# Mutating a minibinder against 2-oxoglutarate ferredoxin oxidoreductase subunit gamma

Our target was the gamma subunit of 2-oxoglutarate ferredoxin oxidoreductase from Bacillota, or possibly one domain of it: MRLNVRFAGAGGQGVILSSVLLAKAYGLGEDMNISQTQSYGPEARGGACKAEVVISDEYIDYMKVDDVDVFIAYNQTGYDKYCSDLETKDMVLINSTLVTTNNPDHYHIPGTKIAEEMGKPQVVNMVMLGALTKLLPRLHYDKVMDAIWEDFPASLAVSNMEAFDKGYRFMEEQLLQKQSAS

Our starting binder had 71 residues: SNEYRVRVRSDEEYRVFVRGKDGEEIEVDAEVEDLDDDIKIYRFETDDDLKNGQVIFEDEDGDRTTLYPNR

Computed backbone of the complex, before any changes:
């Protein structure tokens, strides 16, 4: 198995942090081989930025994403800049509070709205990571929770874990509704 | 010191850094052997135990790729 994941958004939306947490959860928690790539440059500061993760149960010799399997967009600018090489079969998650798309096959998660309802607009990335975790193969909820607990100061870990849980449960409910409607 | 060997498929040149469990990042002087048109072996030594650490490859554009887990 090789899974190529791309995160896109604005600087400060936790794009890089989300990719690091996913890498730790798969690498340390699920015992997978991981390569995580992030761009540093003028466009990442106040503009669109991306971070990418390669996940494999085999040795990774090509360390960068060449074919995107999973794309997650936090805002419209990130979506518009980094969606151009996506194929129809690719999994796409959007923060539907800030991203508009014409494709009904994309997963719409109101990440910003959920974080604002918690009173913590800074945890949007954890809401989105929660939804993503429900959809990704061979990734357990508790392994991502462990990564969040270990990566944040204790004073911030609980709220980030709560945001993750809300995103995960939102996606769980969405999947049940789709199953009922078909 | 510990010797590490990483096989990389790329036509780019990388600078190699290691980050140990204490979080400090140190550039390593890696020997590079070309095995094929696009396959290279990066060989380096470090005092760090990278079981819980990271190997970081920085490309010519300054983009960084980190390998997890580092065994």

Every structure and binding effect here was inferred by computation, not measured.

Let's begin with the site. The binder's sixth strand paired with a target strand through backbone hydrogen bonds to I34, Q36 and Q38. Its first strand met the target loop from Y59 to K64, where binder V8, Y14, F57, T65 and L67 surrounded target M63. Each variant was built on the best design so far, the current lead, and compared with it.

## R9->P/D59->I/Y68->K

With R9->P/D59->I/Y68->K, predicted affinity was about the same. The binder lost salt bridges to target D61 and K64, and K68 touched target G27 instead of A23 and K24. Proline cannot donate a backbone hydrogen bond, but binder R7 took over that link to target D61, perhaps compensating. The starting design remained the current lead.

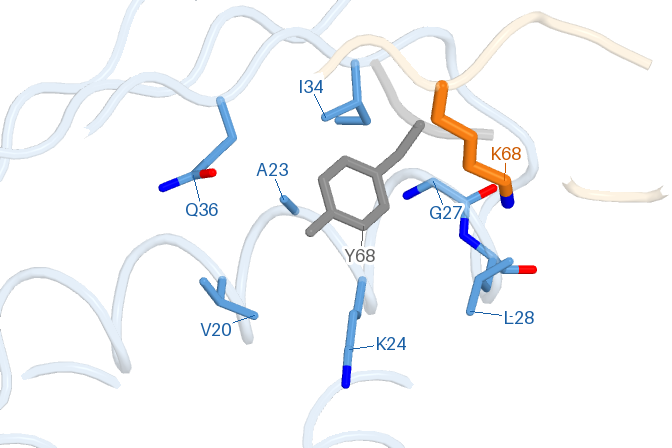
Y68->K is shown near target A23, K24, G27 and I34, with the old side chain gray, the new one orange and target residues blue. Each close-up shows one of several predicted models, with close polar atoms joined by dashes; the discussion ignores those that don't recur across predictions.

## R9->Y/R71->Y

R9->Y/R71->Y was predicted to weaken binding and was dropped. The arginines had formed salt bridges with target D61 and D31, respectively, which neutral tyrosines cannot do. That explanation is tentative, because the variant could not be placed reliably on the target.

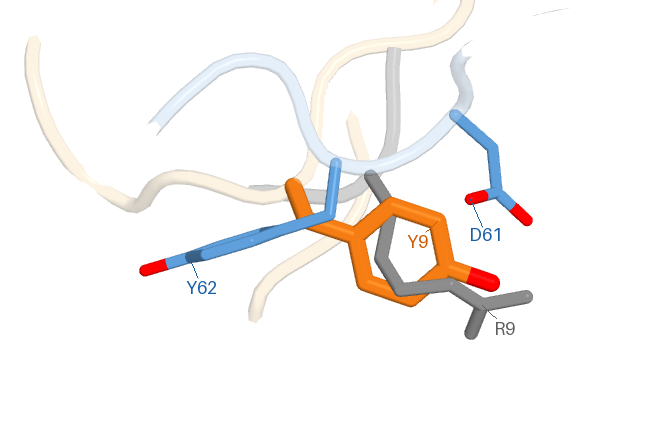
R9->Y is shown beside target D61 and Y62.

## V8->I

V8->I was predicted to be harmless, but offered no gain and was not kept. Both side chains rested against target M63 from the first strand, suggesting room for a slightly larger hydrophobic group.

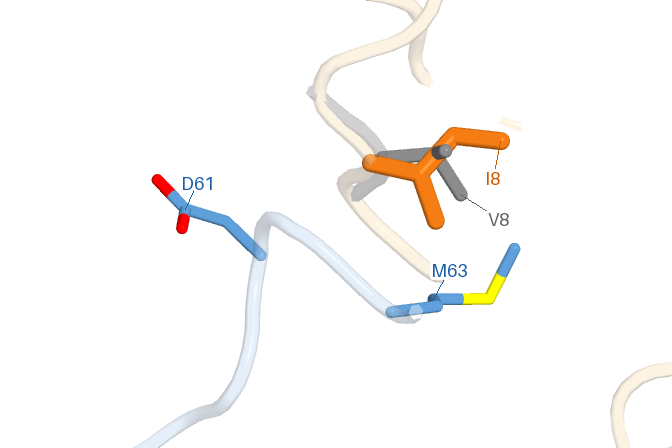
V8->I is shown with target D61 and M63.

## R7->E/R9->Q

Predicted affinity was far lower with R7->E/R9->Q, so the current lead stood. Binder R7 had lain against target Y59, and R9 had paired with target D61. No dependable pose emerged, but making this strand more negative beside an aspartate plausibly hurt.

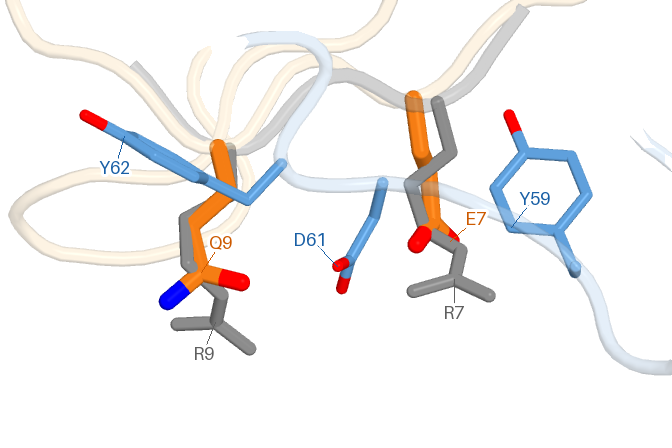
R7->E/R9->Q is overlaid on the earlier design's pose, near target Y59, D61 and Y62.

## T66->S

T66->S left the modelled interaction essentially unchanged and was not adopted. This sixth-strand position bonded to target Q36 through its backbone, which serine also did.

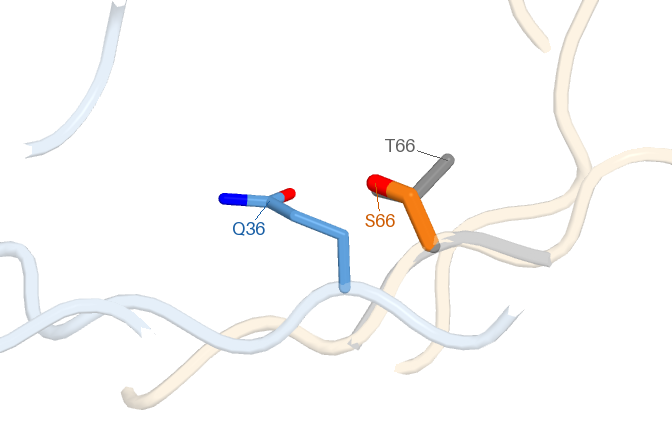
T66->S is shown opposite target Q36.

## D59->E/N70->K

D59->E/N70->K was expected to enhance affinity and became the current lead. In the binder's tail, N70 had made no lasting contact, whereas K70 reached target N33 and formed both a salt bridge with target D31 and a hydrogen bond to its backbone. On the fifth strand, E59 kept the bridge to target K64, while binder E12 lost its own. The lysine is a tempting explanation, but neither mutation was tested alone.

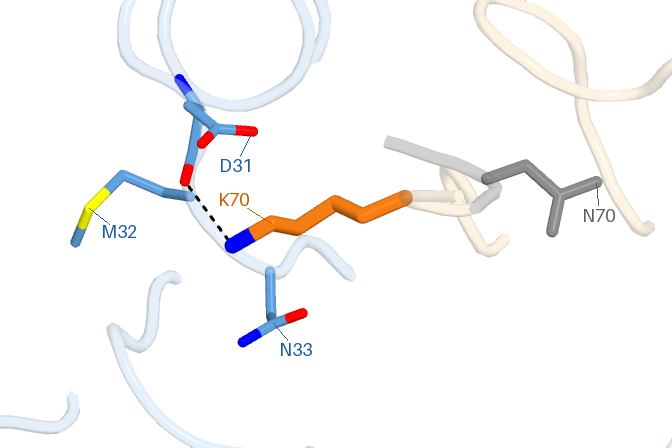
N70->K is shown near target D31, M32 and N33, with the old binder overlaid on the new pose.

## T65->S

Predicted affinity hardly moved with T65->S, and the current lead stayed. Serine preserved the hydrogen bond to target T37 and the contact with target M63, so threonine's methyl group seemed dispensable.

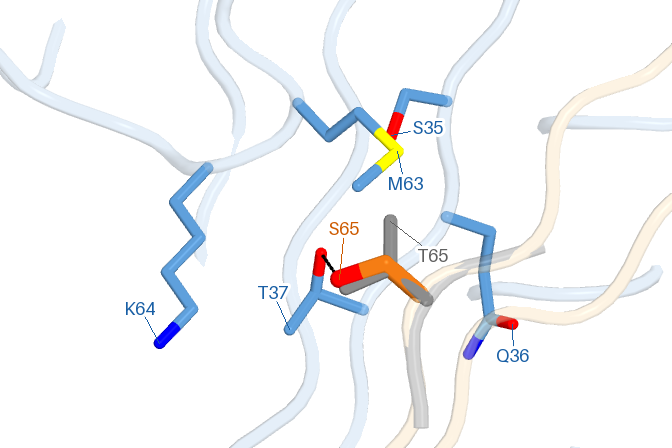
T65->S is shown with target S35, T37 and M63.

## D63->T

The modelled interaction got stronger with D63->T, which was carried forward. Here the contacts alone did not explain the result: aspartate had hydrogen-bonded to target S39 and the backbone of Y40 and G41, while threonine only grazed target T37 through Y40. Perhaps a neutral, beta-branched residue suited the sixth strand better, or cost less to remove from water.

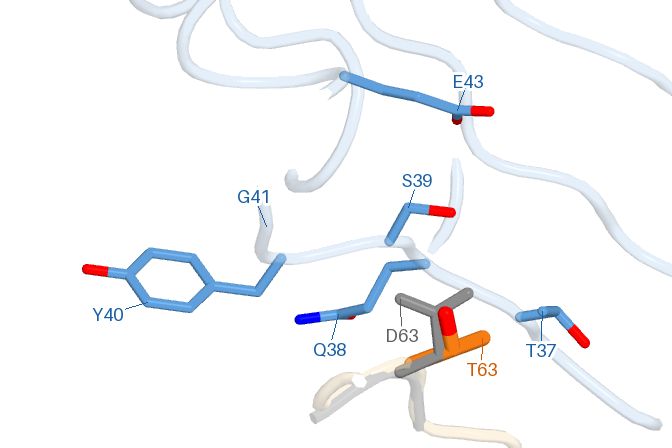
D63->T is shown beside target T37 through G41 and E43.

## R9->I/E59->Y

R9->I/E59->Y was expected to reduce affinity sharply and was discarded. Binder I9 retained the backbone bond to target D61, and the binder's new tyrosine leaned on target K64, but the salt bridges to both were gone. Losing them may have mattered, although R9->P/D59->I/Y68->K had tolerated the same loss in a different setting.

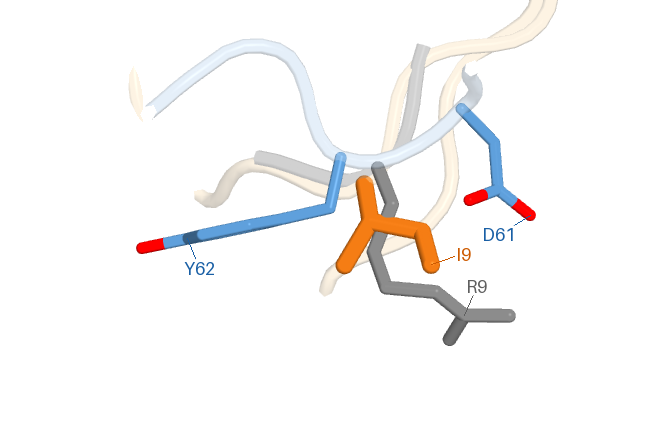
R9->I is shown against target D61 and Y62.

## R7->V

On its own, R7->V was predicted to be very harmful, so arginine stayed. Valine still touched target Y59 and hydrogen-bonded to it through the binder backbone, leaving no obvious cause in the contacts. A long, positive side chain may suit the neighborhood of target D61, which would also fit the result for R7->E/R9->Q.

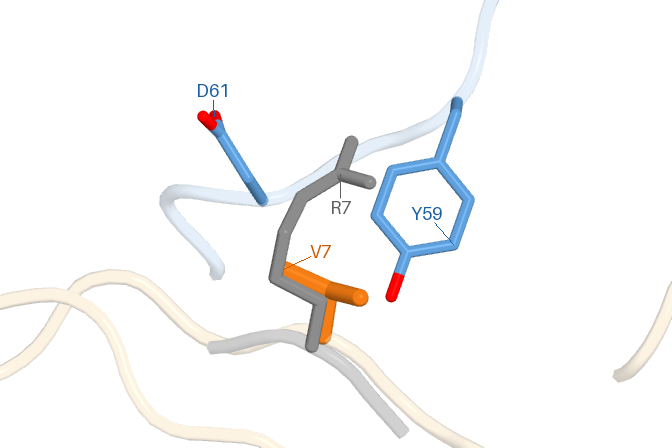
R7->V is shown near target Y59 and D61.

## E13->D/T46->P/Y68->F

E13->D/T46->P/Y68->F made little difference to predicted affinity and was set aside. Binder positions 13 and 46 had no stable target contact before or after. F68 kept the backbone pairing with target I34 and added contact with target V20, K24 and Q36, without a net benefit for the variant.

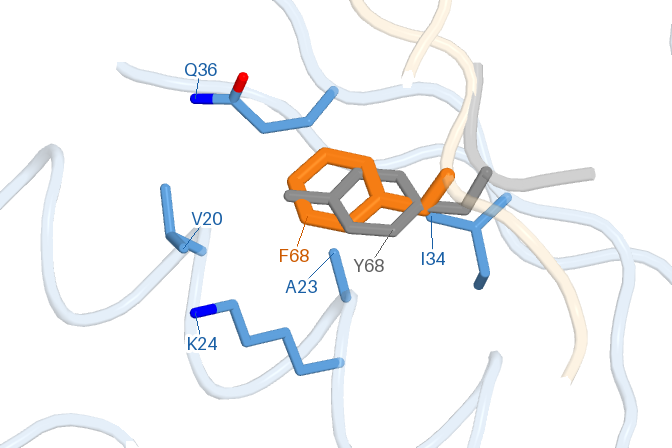
Y68->F is shown among target V20, A23, K24, I34 and Q36.

## D47->P/R71->Q

The loop mutations D47->P/R71->Q were predicted to be neutral, leaving the current lead in place. Binder position 47 remained off the interface. Q71 gave up arginine's contact with target L28, while binder Y68 and K70 picked up target K24 and M32, respectively, possibly an even trade.

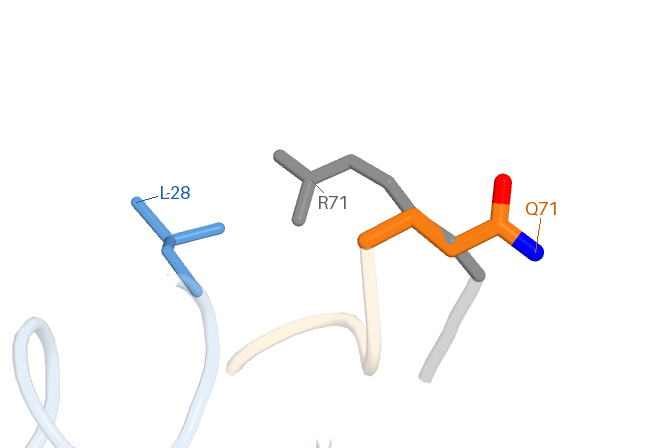
R71->Q is shown beside target L28.

## D61->N/T63->K

The modelled interaction became much weaker with D61->N/T63->K, which was rejected. Binder position 61 only brushed target Y40 either way, while K63 settled against target T37. A long, charged residue may fit poorly where threonine had served, but the mutation at 61 could also have contributed.

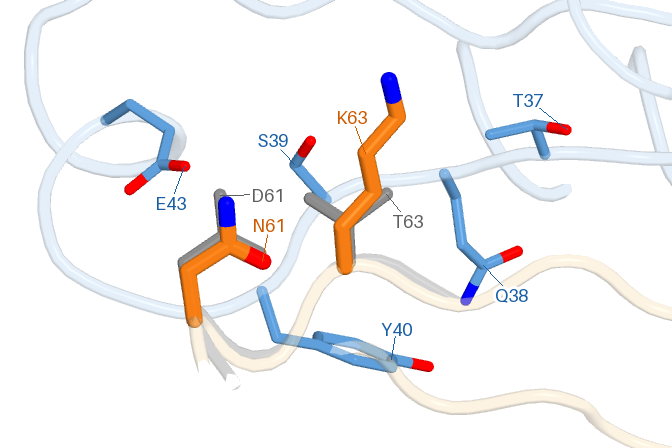
D61->N/T63->K is shown near target T37 through Y40 and E43.

## R64->L/L67->K

R64->L/L67->K was predicted to strengthen binding and became the current lead. Binder position 64 kept its backbone pairing with target Q38. K67 lost leucine's contact with target S35 but stayed against M63, adding hydrogen bonds to target Y59 and the backbone of I60. Lysine offers a greasy stem and a polar tip, which may suit this spot, though its effect was not isolated.

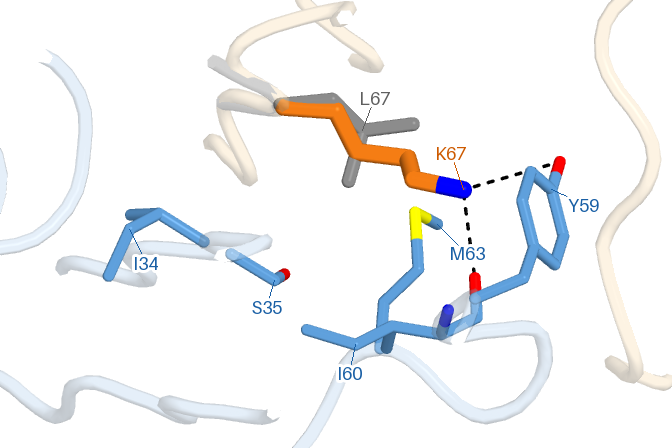
L67->K is shown among target S35, Y59, I60 and M63.

## D11->P/D22->S/L64->R

Predicted affinity was higher with D11->P/D22->S/L64->R, and all three were retained. The restored R64 paired with target Q38 as leucine had, and loop positions 11 and 22 still made no persistent target contact. Elsewhere, binder Y68, P69 and K70 gained contact with target V20, L28 and M32, respectively. A stiffer loop or more positive overall charge might have helped, but we cannot assign the credit.

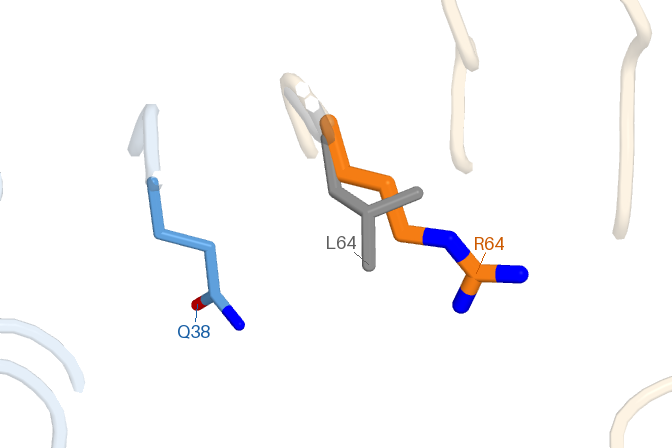
L64->R is shown opposite target Q38.

## R64->I/P69->M

With R64->I/P69->M, the modelled interaction was about as strong as before, and the current lead held. The backbone bond to target Q38 survived again. M69 lost proline's contact with target L28, but binder N52 now met that residue, perhaps offsetting the loss.

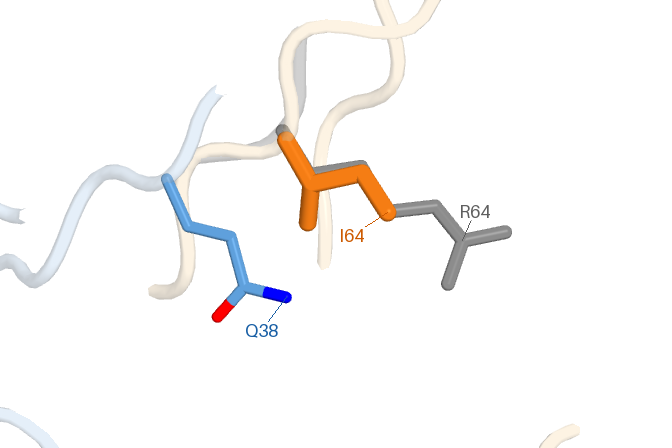
R64->I is shown with target Q38.

## The final design and what this target wants

The best design overall carried D11->P/D22->S/D59->E/D63->T/L67->K/N70->K. Its interface was modelled with confidence, and its predicted affinity was far higher than at the start.

Here is its sequence: SNEYRVRVRSPEEYRVFVRGKSGEEIEVDAEVEDLDDDIKIYRFETDDDLKNGQVIFEEEDGTRTTKYPKR

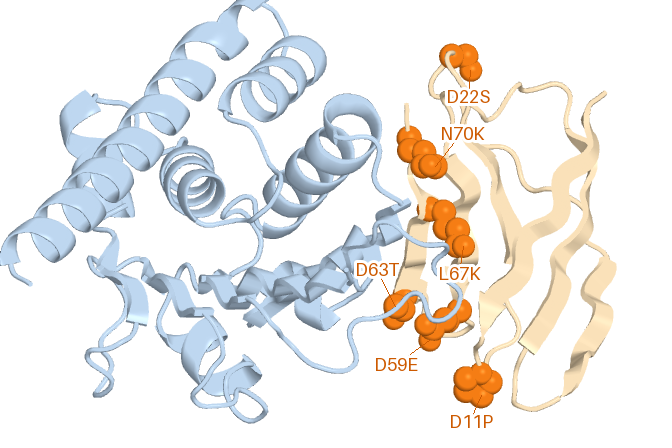
The whole final complex is shown with the target pale blue, the binder pale orange and side chains that differ from the start as orange spheres.

So what should we take home? The predictions favored a binder strand whose positions 64, 66 and 68 paired with target Q38, Q36 and I34. Those backbone bonds tolerated varied side chains. Beside them, binder V8, Y14 and F57 gave target M63 a hydrophobic surround, and either threonine or serine at 65 supplied a hydroxyl for target T37.

Around that center, the predictions favored arginines at binder 7 and 9 facing target Y59 and D61, and neutral threonine at binder 63. The favored designs also had glutamate at 59 for target K64, lysine at 67 for target Y59 and I60, and lysine at 70 for target D31, though each arrived alongside another mutation.

The clearest thing to avoid was valine in place of binder R7. Combined mutations that removed R9 were usually predicted to be harmful, as was the pair that put asparagine at binder 61 and lysine at 63.